The target was the gamma subunit of a bacterial 2-oxoacid:ferredoxin oxidoreductase.

Target sequence: MQNEILMAGFGGQGVMTIGKFLAEGALENGLEVAWIPSYGPEMRGGTAYCTVVVADRPIGSPVVNIPTNILVMNRPSMSKFDSVVKPGGALIINSSLIPETSERTDIMQVFVPCNDLSIQHTGTSRSANIAGLGGSVGATNMVPVELVVGFLTKKFKKNQTVLETNLAIFNAAYQIGAEARAAWLAKKGVQ

Starting minibinder: MRRRNLRVLNARIFRKGNHYTLEIDIAYEDEEDGKEREETIPVMLGKLTVDNAFEIIDYFARQ

The predicted pose of the binder on its target:
């Protein structure tokens, strides 16, 4: 099984960072992984993005044009990428900054208030990307959550307050994504 | 397009513990200010194959 996520936002929203965190978590269990960043003008003020591919078998092509999942952290990314999601895939939407919904009816739409969750735990929106990561893991289950939590624990072990805060943000967003996934799967299973 | 005349200048591979990094040096003209830019793009691969490396290099070369 191969899963892909494109993570997009403003250059300052840390989408490259959480893409690397997801990739590092996947590597801990020996999953096949590729992480490919955007470059150039996107990094300086446009829509920055990266793509993470995770598979339990050899990755046939690490270059993905129609990813199974997309995280959008801002309105420009929503406009650019909502049409790109593979039919039957997931679109994880930062509802703090994106009041709209997608007109797609063939995808799971997951609304995570990333900036609000960060503010609730830190007083700033600087950790909104951690909420985006948590919501993405919950919505997609593309990497076992314990591997991502394990990586975050190692990454932030030197500062217990930062670790506790980031895990709280991650877990709150993860729960939102996981509940959306469970509802989506139950609806498809009944129908 | 915000980039013109994109070229791959070089690529190199590093082992980084449990993965590989493929670094790709690119050059292009930024259409917004007309300046030549050079960047290094770091790609992470859990397993490196010749086919994966060349596919990624070719992807950037075709941009």

All structures and effects on binding described here were predicted by computation, and none was measured.

The first mutant, Y28→H/L45→V, ranked level with the starting design. Binder Y28 had rested against target P41 and binder L45 against target A34. The smaller histidine only grazed target G40, and the valine only grazed target V33 and A34. Looser packing at these strand positions seemed tolerable but brought no gain, so the starting design remained the incumbent.

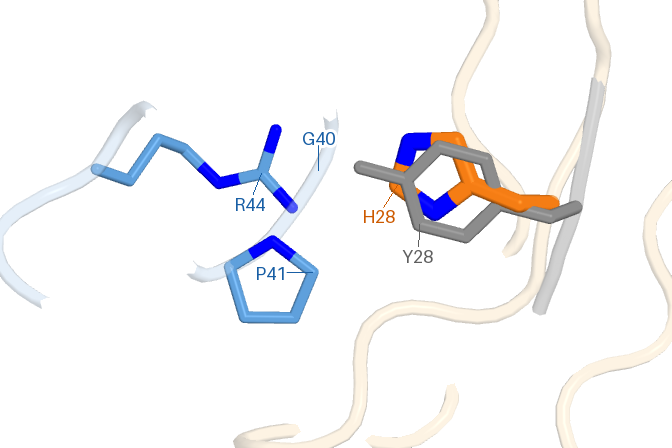
Y28→H beside target G40, P41 and R44, with the old side chain in gray, the new one in orange and target residues in blue. These views use one predicted model apiece and draw its polar contacts as dashes; the discussion ignores those that don't recur across predictions.

L45→E came out far behind in the prediction, and the binder could no longer be placed reliably. The edit put a carboxylate where leucine had covered the methyl group of target A34, and burying that charge was probably costly.

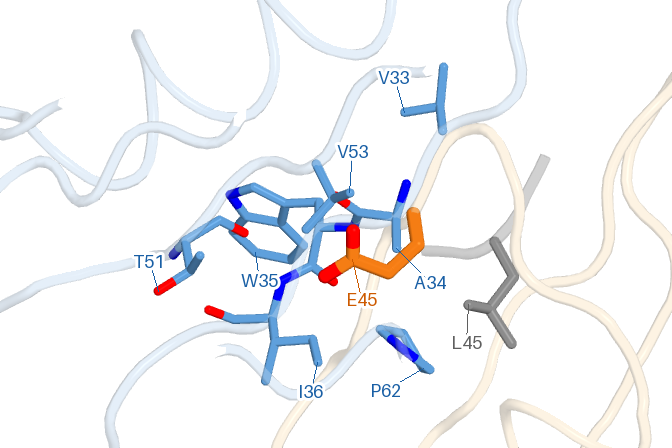
L45→E laid onto the incumbent's pose, near target V33, A34, W35 and I36.

The calculation strongly disfavored E39→Y/I41→K and found no dependable binding mode. In the incumbent's third strand, E39 had hydrogen-bonded to the backbone of target G40, while I41 lay against target P37 and Y39. Either losing the hydrogen bond or putting lysine against those rings could explain the result.

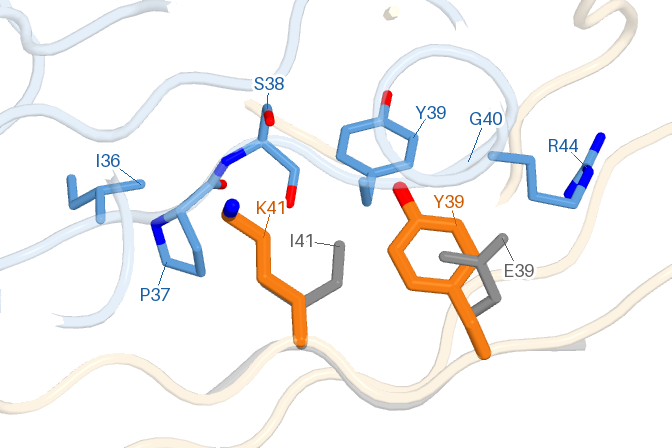
E39→Y/I41→K superimposed on the incumbent's pose, with target P37, Y39, G40 and R44.

N52→F/Q63→V ranked lower than the incumbent. On the binder's helix, phenylalanine kept the asparagine's contact with target P62 and also reached target I59 and G60. However, the terminal valine gave up a faint touch on target Y39, and binder M44 lost target K20. The wider reach of the ring did not make this a better pair.

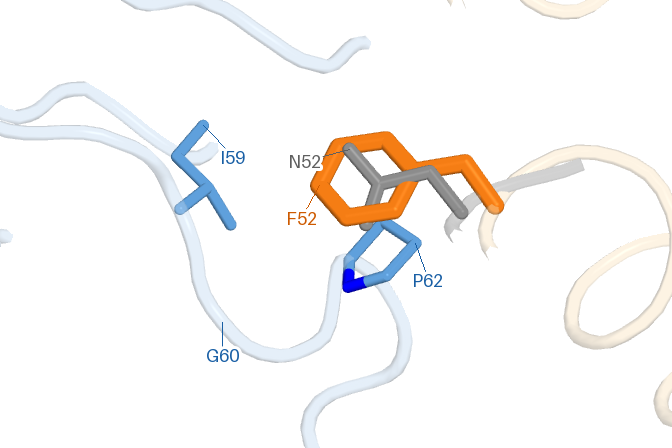
N52→F next to target I59, G60 and P62.

With R37→Y/M44→L/N52→K, the design fell far behind in the prediction and its placement became uncertain. Binder R37 had been near the like charge of target R44, binder M44 against target K20 and W35, and binder N52 against target P62. Disturbed packing at the latter two sites was a plausible cause, though no edit was isolated.

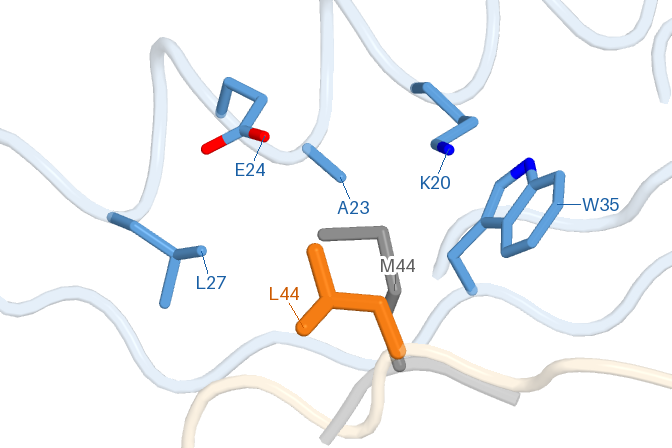
M44→L overlaid on the incumbent's pose, among target K20, E24 and W35.

N18→E was disfavored by the calculation, which gave no trustworthy pose. This binder loop residue had leaned on target L27, in a helix that also carries E24 and E28. A new negative charge may have been repelled by those acidic neighbors.

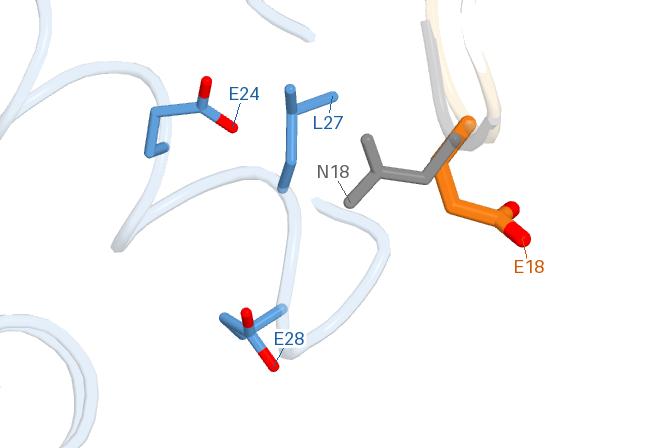
N18→E with target E24, L27 and E28.

H19→N/N52→H/F60→S ranked far lower, again without a reliable pose. Binder H19 had contacted target L27, binder N52 target P62, and binder F60 both I36 and Y39 of the target. Trading a phenyl ring for serine likely uncovered a hydrophobic patch, but the other edits may have contributed.

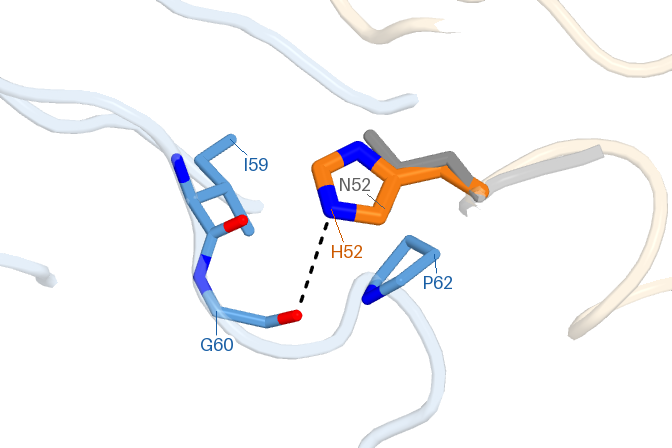
N52→H alongside target I59, G60 and P62.

The mutant R2→M/R37→K/I56→V came out behind in the prediction. Binder I56 had bridged target I36 and P62, whereas valine, a carbon shorter, reached only the proline. Neither M2 nor K37 of the binder engaged the target consistently. Binder R3 also lost target P41, and binder E39 lost its hydrogen bond to target G40, so the cost may have been spread across the interface.

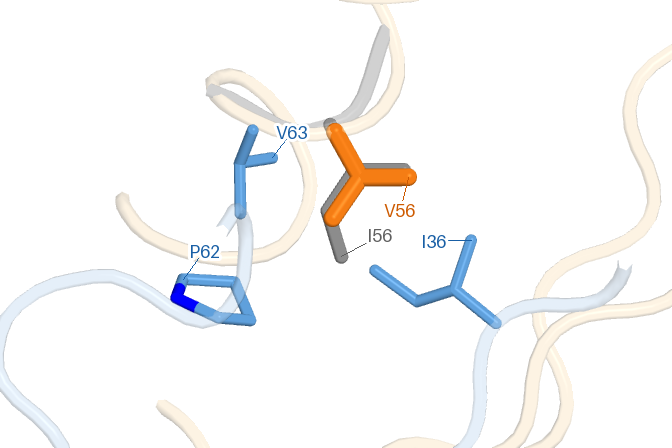
I56→V near target I36, P62 and V63.

L48→Q came out ahead in the prediction and became the incumbent. The leucine, near the start of the binder's helix, had made no lasting contact. Glutamine lay against target E32 and hydrogen-bonded to it through both side chain and backbone. Binder T49 also began bonding to that glutamate as binder K47 eased away, and binder M44 gained target E24. An amide can donate hydrogen bonds to a carboxylate where a leucine side chain cannot, which probably explained the gain.

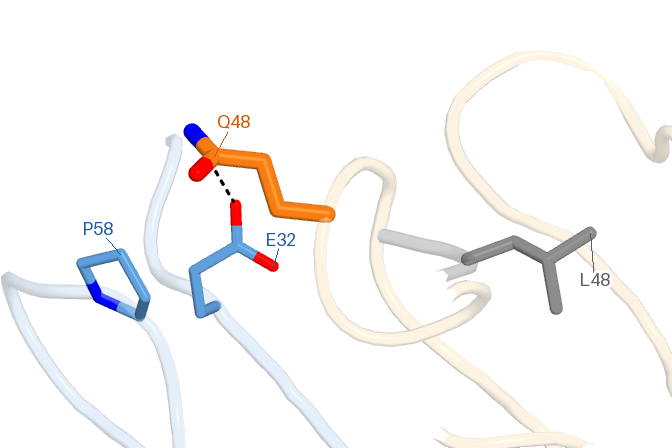
L48→Q by target E32 and P58, with the old binder laid onto the new pose.

Made on this new incumbent, L45→E/K47→Y ranked lower. The binder adopted a different pose in which neither new residue held on to the target. Binder K47 had only brushed target E32, so replacing the leucine on target A34 with a charge was the likelier cause, as the earlier single edit suggested.

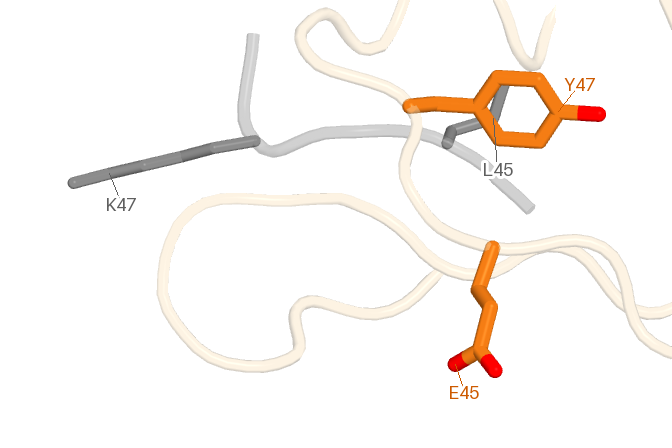
L45→E/K47→Y with the old binder laid onto the new pose and no target residue near enough to draw.

The calculation favored R3→Y, and the edit was carried forward. In the binder's N-terminal loop, arginine had lain along target Y39 and G40 and hydrogen-bonded to the backbone of the former. Tyrosine hydrogen-bonded to target Y39 and nestled against both it and target P41. An aromatic ring seemed to fit this pair of rings better than a flexible, charged chain.

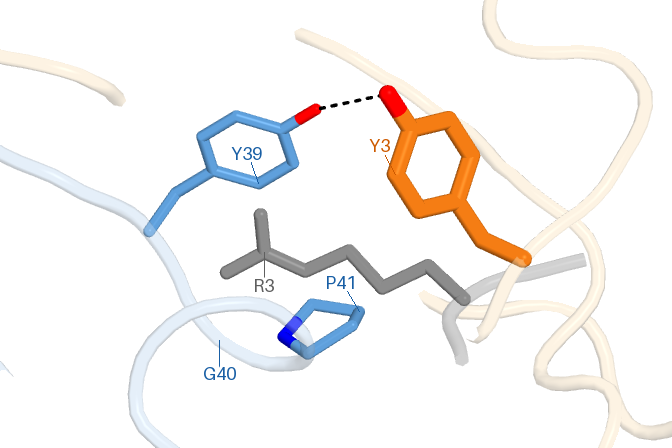
R3→Y beside target Y39, G40 and P41.

V43→I/M44→L/Q48→D trailed the incumbent in the prediction. Binder I43 still met target I36, although binder I56 no longer did. Leucine kept the backbone pairing and contact with target W35, but lacked methionine's reach to target K20 and E24. Aspartate replaced glutamine's hydrogen bonds to target E32 with a nearby like charge. Both the lost reach and the repulsion were credible causes.

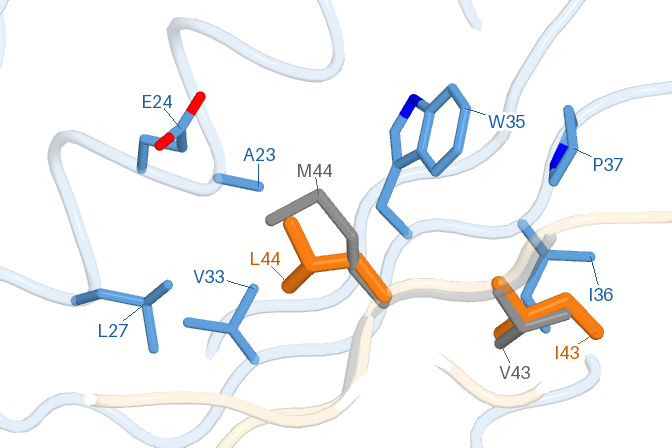
V43→I/M44→L with target E24, W35 and I36.

R37→Y/G46→S ranked higher and took over as the incumbent. In the loop before the binder's helix, serine kept glycine's backbone pairing with target V33 and added hydrogen bonds to that backbone and to target E32. Binder Q48 and T49 meanwhile lost their backbone bonds to the glutamate. Tyrosine made no stable contact but removed a positive charge near target R44, which now formed a salt bridge with binder E39 and a hydrogen bond with binder Y28. Either edit, or both, could have supplied the benefit.

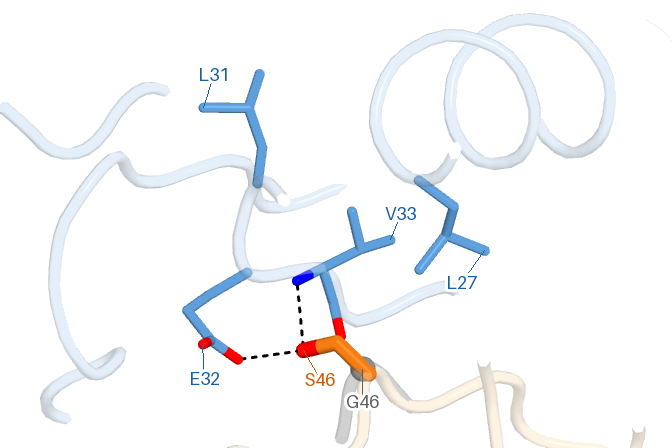
G46→S near target L31, E32 and V33.

D25→E left the ranking essentially unchanged and was not kept. Neither acid at this position in the binder's second strand made a persistent target contact, so the extra length apparently had nothing to reach.

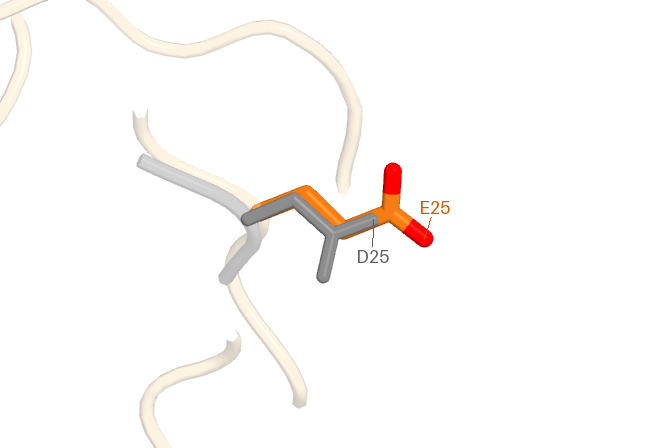
D25→E, with no target residue close enough to show.

L6→T/I26→L/D51→R was favored by the calculation, and all three edits joined the incumbent. In the binder's N-terminal loop, threonine kept the contact with target Y39 and added a hydrogen bond to it. Binder L26 met the same ring as isoleucine had, and binder Y28 and Q63 now settled against it too. Binder R51 just skimmed target P58, where aspartate had made no steady contact. Binder Q48 regained its backbone bond to target E32, while the salt bridge to target R44 and binder T49's contact with target I59 disappeared. Fuller enclosure of target Y39 was a reasonable explanation, though no single edit could be credited.

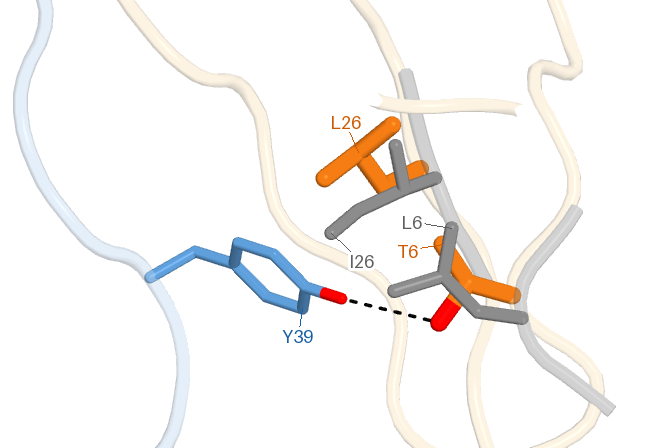
L6→T/I26→L around target Y39.

L45→F came out behind in the prediction. The ring still covered target A34, but binder M44 lost target K20 and binder T49 lost its hydrogen bond to target E32. Since valine had been tolerated here and glutamate had not, the site seemed to need a nonpolar side chain of modest size.

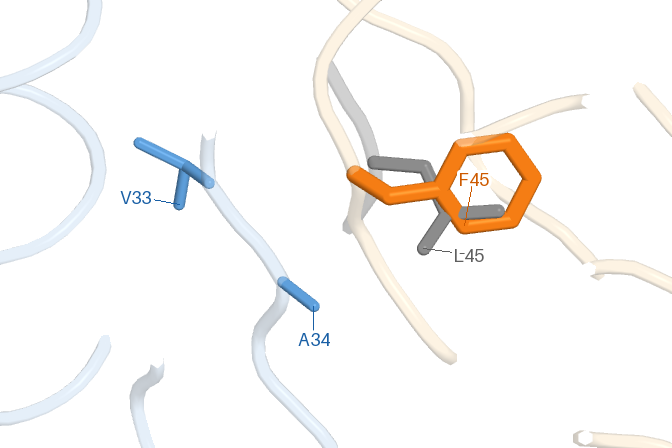
L45→F next to target V33 and A34.

R51→I ranked about even with the incumbent and was set aside. The glancing contact with target P58 vanished, as did binder Q48's backbone bond to target E32, while binder E55 gained target V63. The arginine therefore appeared to contribute little of its own.

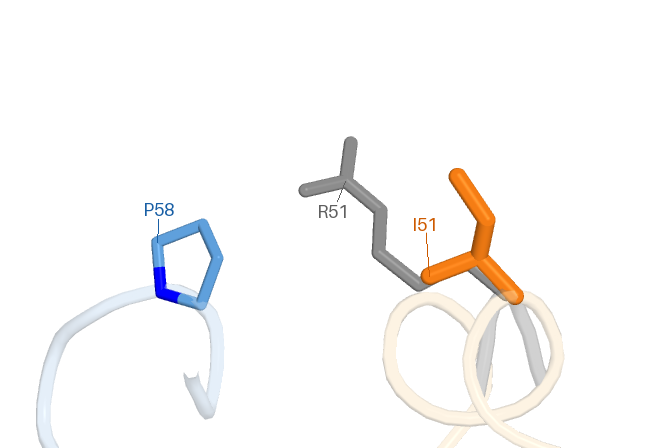
R51→I with target P58.

The best design carried R3→Y/L6→T/I26→L/R37→Y/G46→S/L48→Q/D51→R. It ranked far higher than the start, and its interface was predicted with confidence.

Final sequence: MRYRNTRVLNARIFRKGNHYTLEIDLAYEDEEDGKEYEETIPVMLSKQTVRNAFEIIDYFARQ

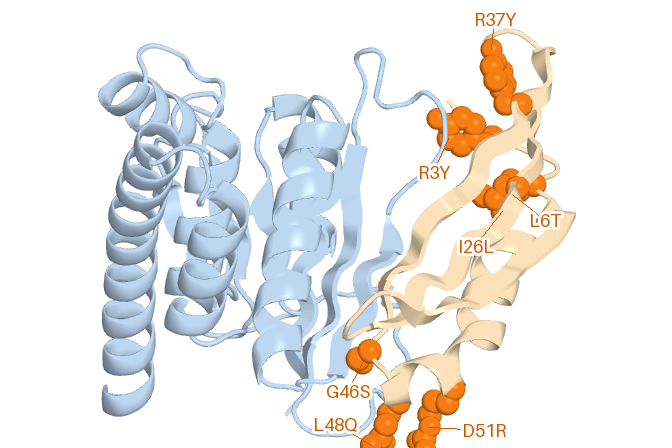
The final complex, with the target in pale blue, the binder in pale orange and side chains that differ from the start as orange spheres.

Overall, the predictions favored a binder that paired its backbone with target V33 and W35 and laid nonpolar side chains along that strand and the following loop. Binder I41, V43, M44 and L45 did this, helped by I56 and F60 on target I36. Position 45 suited a moderate aliphatic group, and methionine's length seemed useful at 44, although it was only changed alongside other edits.

The gains clustered at two sites. Target E32 was best met by neutral hydrogen-bond donors, namely binder S46, Q48 and T49. Target Y39 and P41 were best met by rings and hydroxyl groups, from binder Y3, T6 and Y28. The predictions argued against an acid at binder position 18 or 45 and against a bulky ring at 45. Less certainly, because those edits came in groups, they disfavored lysine at 41, aspartate at 48, replacing N52 and shrinking I56 or F60.